The binder covered a mixed surface on the large ribosomal RNA subunit accumulation protein YceD: a hydrophobic patch where a helix ran into a loop, bordered by acidic side chains. All structures and binding changes here were computed, not measured in the lab.

Target sequence: MTVIHSADFAREKQSLAGEVDVSALSRLHDQLADREGRLAWRLAGGVDRLARPVLHLAVSGELHLVCQRCLKAMTWPVAVQTELTQFLDEATLDEAEAQDEDLEGILVDAALDVEALVEEEVLLAVPFAPRHDACGGTTATATMADEPNPSAGKADKPNPFAVLATLKTRKAED

Starting minibinder, 64 residues in three helices: GRREKARAIAMLLRELAELSENAYRIAMLLVTEPKMSVSRAYMIVKKLVAKYKAEAEELRRRRQ

The predicted pose of the binder on its target:
Amino acid sequence: MTVIHSADFAREKQSLAGEVDVSALSRLHDQLADREGRLAWRLAGGVDRLARPVLHLAVSGELHLVCQRCLKAMTWPVAVQTELTQFLDEATLDEAEAQDEDLEGILVDAALDVEALVEEEVLLAVPFAPRHDACGGTTATATMADEPNPSAGKADKPNPFAVLATLKTRKAED
Amino acid sequence: GRREKARAIAMLLRELAELSENAYRIAMLLVTEPKMSVSRAYMIVKKLVAKYKAEAEELRRRRQ
Repeated sequence: MTVIHSADFAREKQSLAGEVDVSALSRLHDQLADREGRLAWRLAGGVDRLARPVLHLAVSGELHLVCQRCLKAMTWPVAVQTELTQFLDEATLDEAEAQDEDLEGILVDAALDVEALVEEEVLLAVPFAPRHDACGGTTATATMADEPNPSAGKADKPNPFAVLATLKTRKAED
Repeated sequence: GRREKARAIAMLLRELAELSENAYRIAMLLVTEPKMSVSRAYMIVKKLVAKYKAEAEELRRRRQ
């Protein structure tokens, strides 16, 4: 586990590189055909054009996904590059994102878990319906898995405020 | 403020659940992270909605 003070890391223009086993990225596992391999990551601190502290994250490697067309394993190249701008509080972050829809903000974190950040960014990058460019002579009958469905029923939706209550409770420390 | 953003997140999550069960599961895994901020959760869910719509359009284009 690699932990940094996110603001100090950026101010000192630090740079780190490492690897994470795919088997350790448990939130990815439901997307995977197997848990083989490692992802390489690189993190660099800096500033943006407004002198705000940023983190630059790059992640590379391969994941073994399940093709949604033929249901066999497929290799998917990981190529993530993200710039995250740091803010001291939610209000300042909200104002900045309202003025720049391409901005991705995070709160300053004195104990930022880099590998958790890698997992988050990879989850954001994984295609929802991965497919080979050309499947080896199989049928296309599995295409319905992630196509838009008719709105069938909405009665059993999770309570969205229960999700947000967990967000409020857990950010109160530190 | 935060209540308005929380309501917006809830509405986007509901939209995502109607569009794709897998996209909804990914969103839920991300936004329930212990240190997740409300602003970051909002950005994540917005990105996932846009990503799903782009992927659905690409799949439709390939079938034409």

Binder helices 2 and 3 lay against target Leu123, Leu124 and Phe128, with helix 3 also reaching target Glu90, Asp94, Glu104, Glu120 and Glu121. Helix 1 mostly met the target's C-terminal stretch. Each round mutated the incumbent, the best design so far. Residues below belong to the binder unless marked as the target's.

## Round 1

What V38K, K51M and R63Q produced was far weaker predicted binding. In helix 3, Val38's backbone had hydrogen-bonded to target Glu90, and Lys51 to the backbone of target Leu124, Ala125 and Val126; Arg63, near the C-terminus, was peripheral. The variant could not be placed reliably. Methionine cannot replace lysine's hydrogen bonds, which may have contributed.

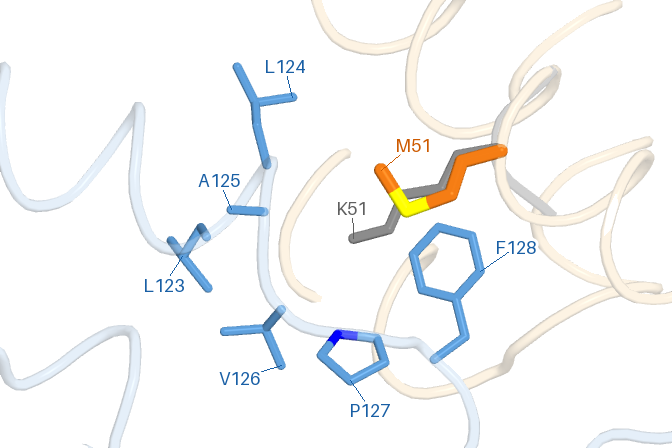
K51M near target Leu124 to Phe128, overlaid on the earlier pose, with the old side chain gray, the new orange and target residues blue. The close-ups each come from a single predicted structure, whose polar contacts are dashed; the text goes by what most predictions agree on, which may be fewer bonds.

## Round 2

The computed effect of R7I, E18D and L59V on binding was strongly unfavorable. Positions 7 and 18 in helix 1 offered little contact before or after. In helix 3, Leu59 had rested against target Arg131, which the shorter valine only grazed. Helix 1 gained contacts elsewhere, so the size of the loss was not readily explained.

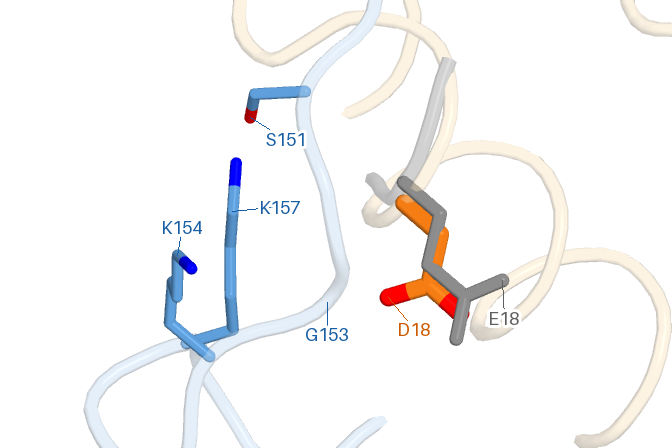
E18D near target Gly153 and Lys157.

## Round 3

Checked in silico, I9V, E18K and S20G looked like a major downgrade. In helix 1, Ile9 had leaned on target Leu164, while Glu18 and the loop residue Ser20 were hardly engaged. No dependable pose emerged, a result these sparse contacts did not explain.

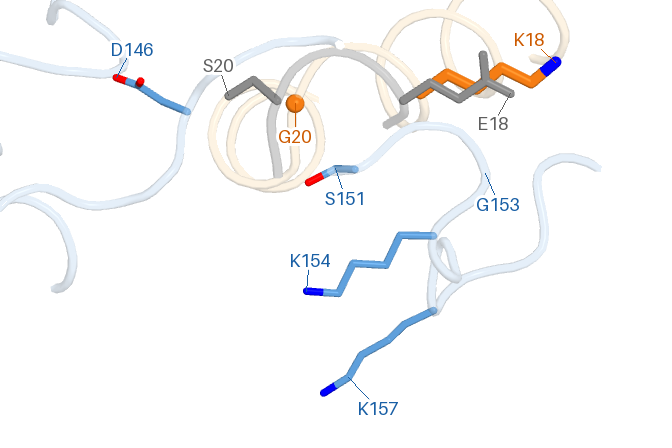
E18K and S20G near target Asp146, Lys154 and Lys157.

## Round 4

Once R25S, Y52W and E55R were introduced, the modelled interaction weakened sharply. Arg25 in helix 2 had formed a salt bridge with target Asp30, and Tyr52 and Glu55 in helix 3 had met target Phe128. The docking became uncertain, perhaps through losing a charge pair while crowding that ring.

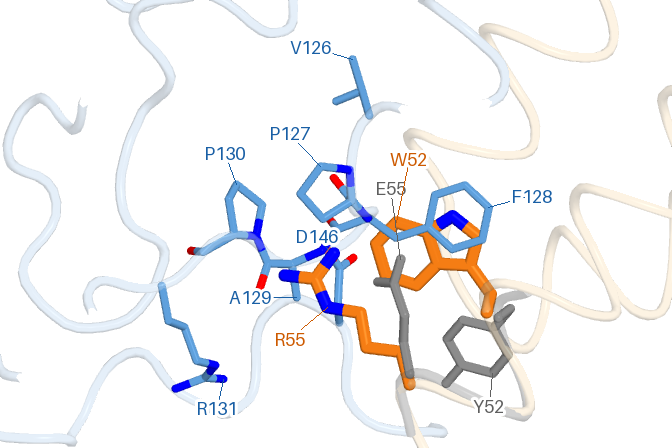
E55R and Y52W near target Pro127 and Phe128, overlaid on the earlier pose.

## Round 5

For predicted binding, E18D, V31A and K51R were highly detrimental. Glu18 in helix 1 and Val31 in helix 2 had only brushed the target, whereas Lys51 had bonded to its backbone. No convincing complex formed. Arginine keeps the charge, but its broad tip may fit poorly where lysine's compact amine sat.

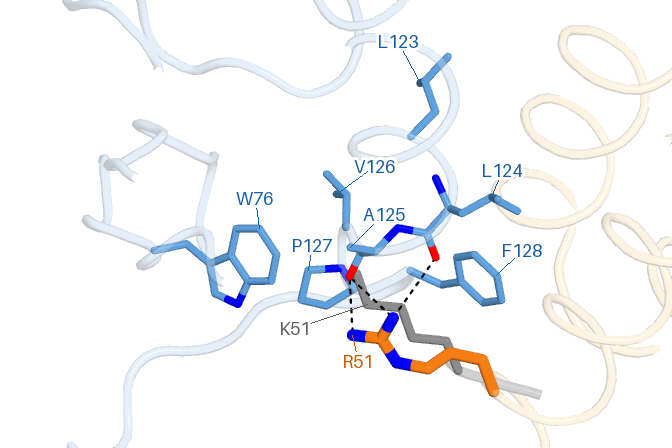
K51R near target Leu124, Ala125 and Val126.

## Round 6

R2D, Y24V and I26E produced much weaker computed binding. Arg2 in helix 1 had been marginal. In helix 2, Tyr24 had touched target Pro158, and Ile26 had nestled among target Gln31, Leu123 and Phe128. The variant's position was unresolved, plausibly because burying a carboxylate in that largely greasy site is costly.

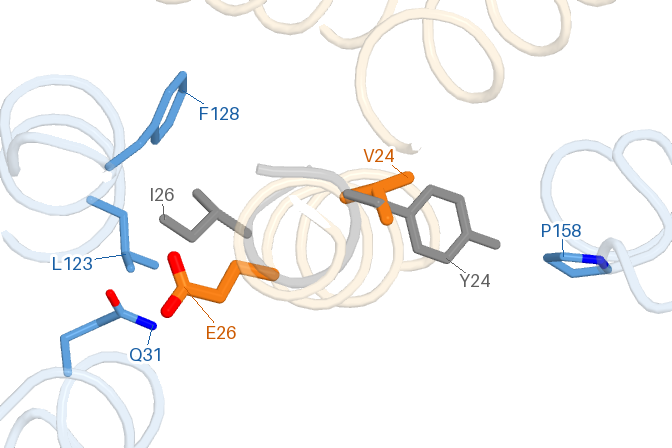
I26E and Y24V near target Leu123, Phe128 and Pro158, overlaid on the earlier pose.

## Round 7

The predicted effect of R7P, I26M and E55P was severely unfavorable. Arg7 had been peripheral, but Ile26 and Glu55 had both contacted target Phe128. No trustworthy pose remained. Proline lacks the backbone hydrogen a helix needs, so helices 1 and 3 may have been disrupted, whatever methionine did.

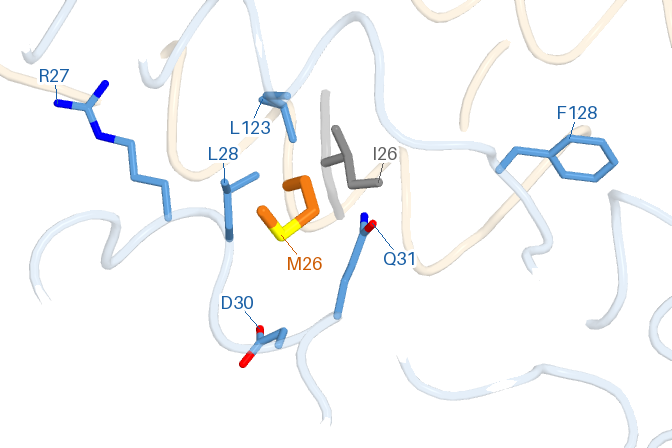
I26M near target Gln31, Leu123 and Phe128.

## Round 8

On computational checking, Y24H, S37V and K51R looked like a large step down. Tyr24 had met target Pro158, the loop residue Ser37 target Leu107, and Lys51 the target backbone. Their replacements could not be located with confidence. K51R had now appeared in two losses, though never alone.

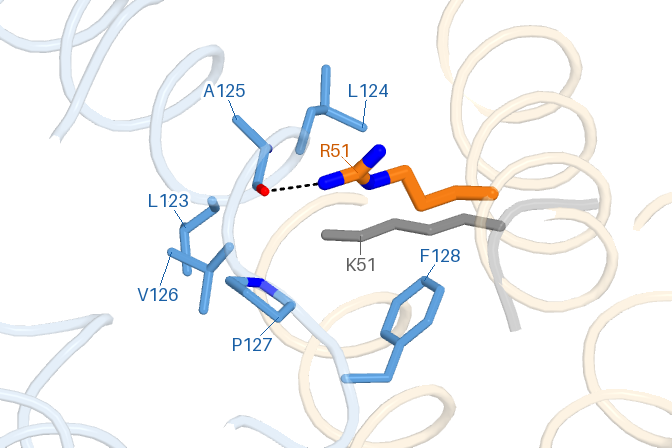
K51R beside target Leu123 to Phe128.

## Round 9

With R25Y, L29V and K35I in place, the predicted interaction weakened greatly. Arg25 and the loop residue Lys35 had paired with target Asp30 and Asp109, respectively, and Leu29 in helix 2 had lain against target Arg27. Removing two positive charges facing an acidic surface may explain why no clear pose was found.

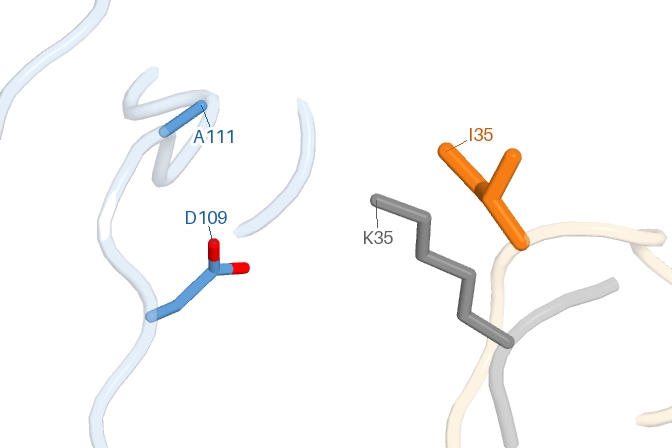
K35I near target Asp109 and Ala111.

## Round 10

For modelled binding, A6V, L30A and E55P were very damaging. Ala6 in helix 1 had touched target Leu164, and Leu30 in helix 2 had covered target Glu120, Leu123 and Leu124. Placement became unreliable. Alanine probably left a gap, and proline may have bent helix 3 beside target Phe128.

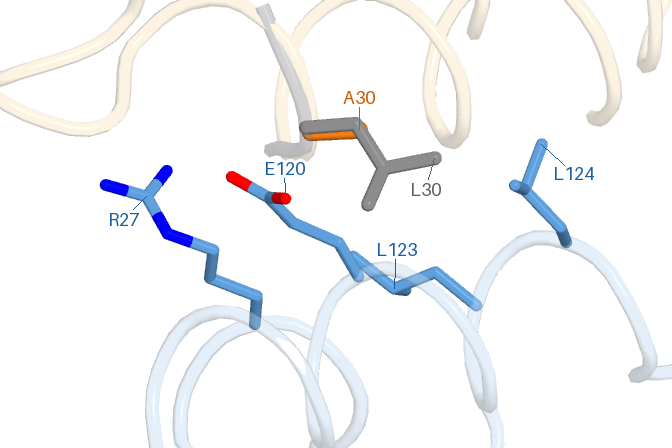
L30A near target Glu120, Leu123 and Leu124.

## Round 11

What M36R produced was tighter predicted binding. In the loop between helices 2 and 3, Met36 had rested on target Leu167. Arg36 instead formed a salt bridge with target Glu120 and a backbone hydrogen bond to target Arg170.

A positive charge beside the acidic patch apparently outweighed the costs: Lys35 lost its bonds to target Asp109 and Ala111, Leu29 lost its backbone bond to target Arg27, and Glu33 came near the like-charged target Glu120. M36R was carried forward in the new incumbent.

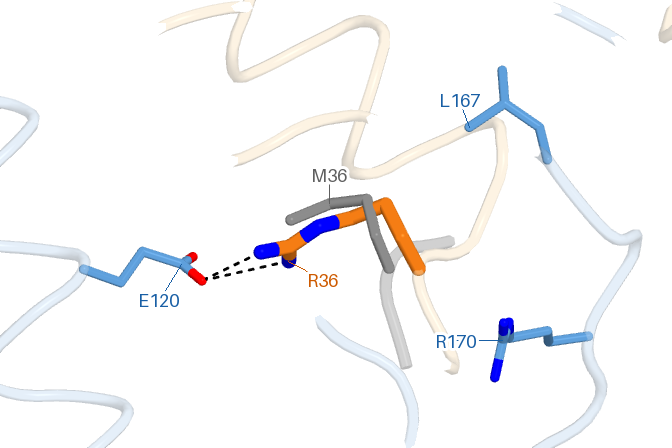
M36R near target Glu120, Leu167 and Arg170.

## Round 12

The computed effect of adding R14K, S20G and V38A was favorable. All three positions withdrew from the interface: residue 14 in helix 1 and residue 20 in the following loop lost faint contacts, and Ala38 merely skimmed target Glu90, without the earlier backbone bond.

Elsewhere, Ile26 traded target Phe128 for target Gln31, Leu29 settled on target Leu123 and Ile44 on target Leu124, while Ala10 and Ser37 lost packing. Better seating on the target's leucines may explain the gain, but no single mutation could be credited. All three joined the incumbent.

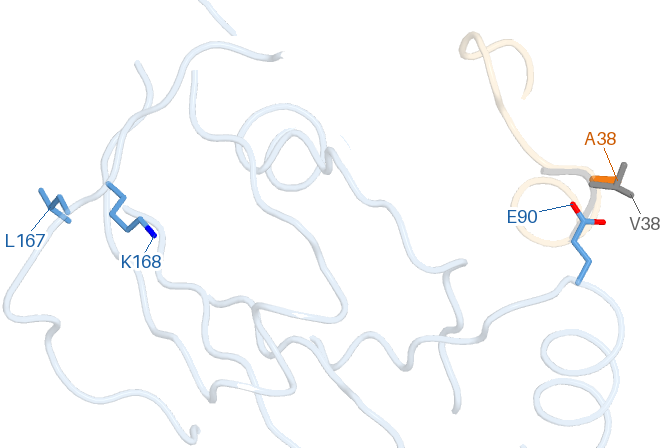
V38A near target Glu90, Leu167 and Lys168.

## Round 13

Tested in silico, K51E looked like a severe downgrade. Lys51 had hydrogen-bonded to the backbone of target Ala125 and Val126; with glutamate, no credible pose survived. Backbone carbonyls need a donor, which a carboxylate cannot supply. This lone mutation supported the earlier suspicion that the lysine mattered.

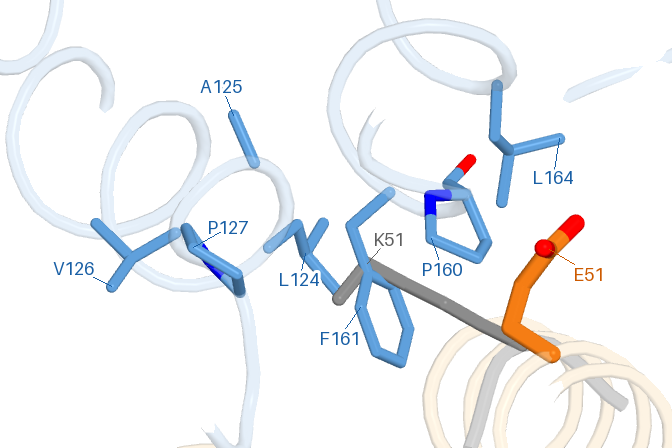
K51E near target Ala125 and Val126.

## Round 14

Once L29F was introduced, the modelled interaction weakened markedly. Leu29 had sat on target Leu123, but Phe29 lay against target Arg27 and the binder shifted. Despite new backbone bonds to target Arg170, Asn22 lost its hydrogen bond to target Gln31, as did Ser39 to target Glu90. The ring probably fitted the original seat poorly.

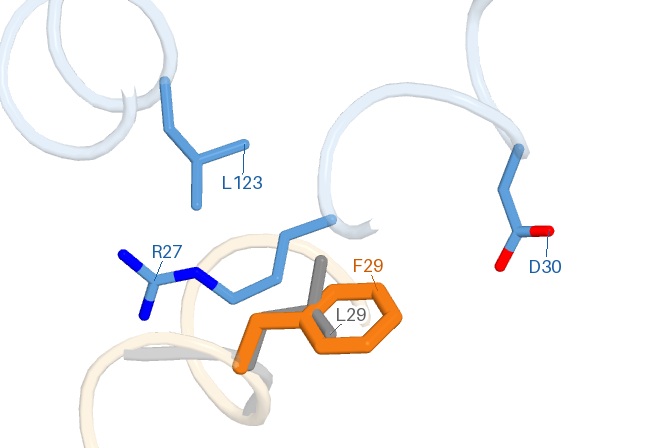
L29F near target Arg27, Asp30 and Leu123, with the old binder overlaid on the new pose.

## Round 15

For predicted binding, R2K, L29W and R40K were detrimental. Position 2 stayed out of contact, while Trp29 left target Leu123 for target Arg27 and Asp30. In helix 3, Arg40 had bridged target Glu104, Glu120 and Glu121; Lys40 instead reached target Glu97 and the backbone of target Gly105. The pose shifted, perhaps because tryptophan was bulky and lysine spans several carboxylates less readily than arginine.

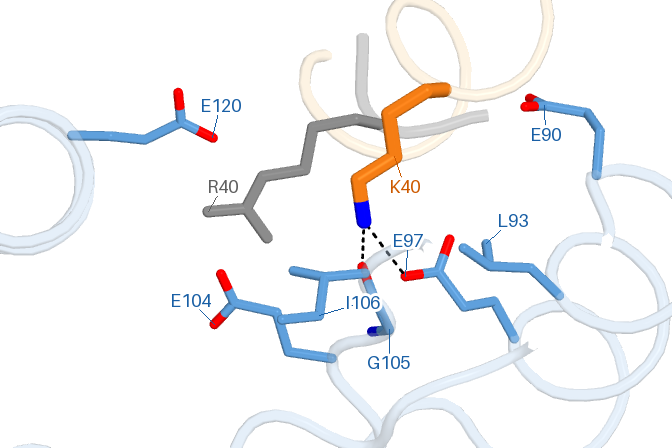
R40K near target Glu97, Glu104, Gly105 and Glu120.

## Round 16

L19Q produced weaker computed binding. Leu19 in helix 1 had only grazed target Phe128, and glutamine made no lasting contact. Packing rearranged elsewhere, with Ile26 and Leu48 gaining target Phe128 while Ile26 and Leu29 left target Leu123. The leucine may have helped indirectly, by holding the binder's helices in position.

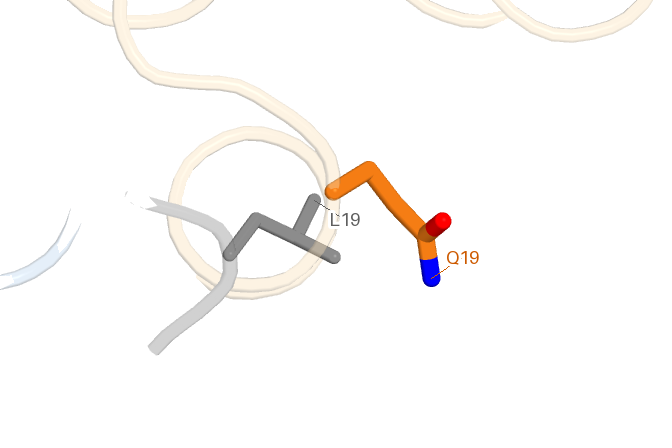
L19Q, with no target residue close enough to draw.

## Round 17

The predicted effect of I26V, K47R and E55I was deeply unfavorable. Ile26 had contacted target Gln31 and Leu123, Lys47 in helix 3 had brushed target Glu104, and Glu55 had bonded to the backbone of target Phe128. The variant had no reliable placement, possibly because valine filled less space and isoleucine could not make that bond.

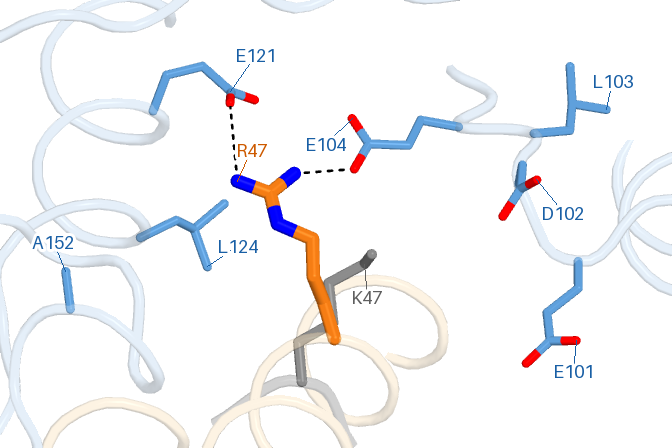
K47R near target Glu104, Glu121 and Leu124.

## Round 18

Checked computationally, S39K looked like a substantial downgrade. Ser39, early in helix 3, had hydrogen-bonded to target Glu90 and Asp94. Lysine scarcely reached either, and the binder moved, breaking the salt bridge from Lys5 to target Asp94 among other contacts. Complementary charge apparently could not compensate for a long side chain at a close approach.

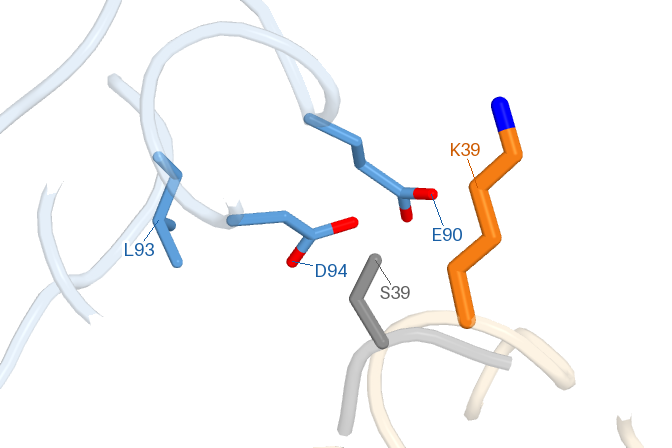
S39K near target Glu90, Leu93 and Asp94.

## Round 19

Once K47R was introduced alone, the predicted interaction weakened steeply. Where Lys47 had hardly engaged, Arg47 formed salt bridges with target Glu104 and Glu121 and touched target Leu124. However, Arg40 lost its packing against target Glu104, and Ile26 and Leu29 left target Leu123. The new arginine may have competed with Arg40, gaining local contacts at the expense of the wider fit.

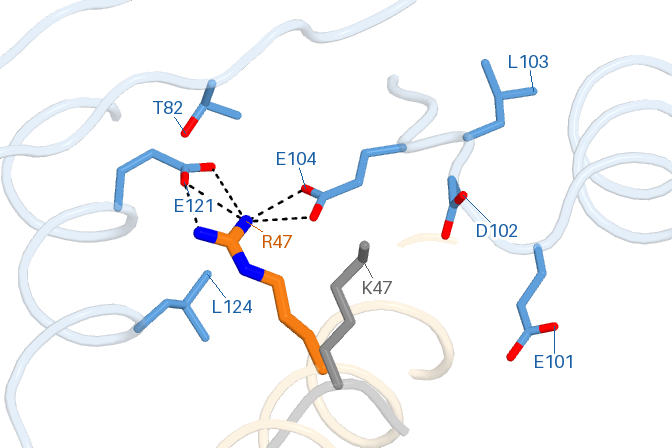
K47R among target Glu101, Glu104, Glu121 and Leu124.

## The resulting design

The overall best was the incumbent from round 12, carrying R14K, S20G, M36R and V38A. It was predicted to bind far better than the start, with a confidently modelled interface.

Final sequence: GRREKARAIAMLLKELAELGENAYRIAMLLVTEPKRSASRAYMIVKKLVAKYKAEAEELRRRRQ

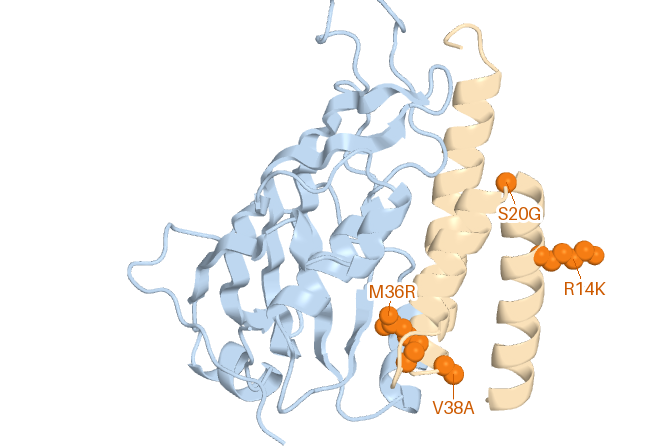
The final complex, with the target pale blue, the binder pale orange and side chains that differ from the start as orange spheres.

The predictions favored aliphatic side chains at binder positions 26, 29, 30, 44 and 48 over target Leu123 and Leu124, with Ala23, Tyr52, Glu55 and Ala56 around target Phe128. They favored arginine at 36 and 40 facing the acidic patch around target Glu120, a small hydrogen-bonding serine at 39, and lysine at 51 against the target backbone. Single mutations supported the choices at 29, 36, 39 and 51; the others rested on contacts or combined changes.

The predictions disfavored aromatic bulk at 29, lysine at 39, an acid at 51, glutamine in place of Leu19 and, less certainly, helical prolines or a charge at 26. Even on this acidic surface, extra salt bridges were not enough, as arginine at 47 showed: positive charge seemed to help where it left the hydrophobic packing intact.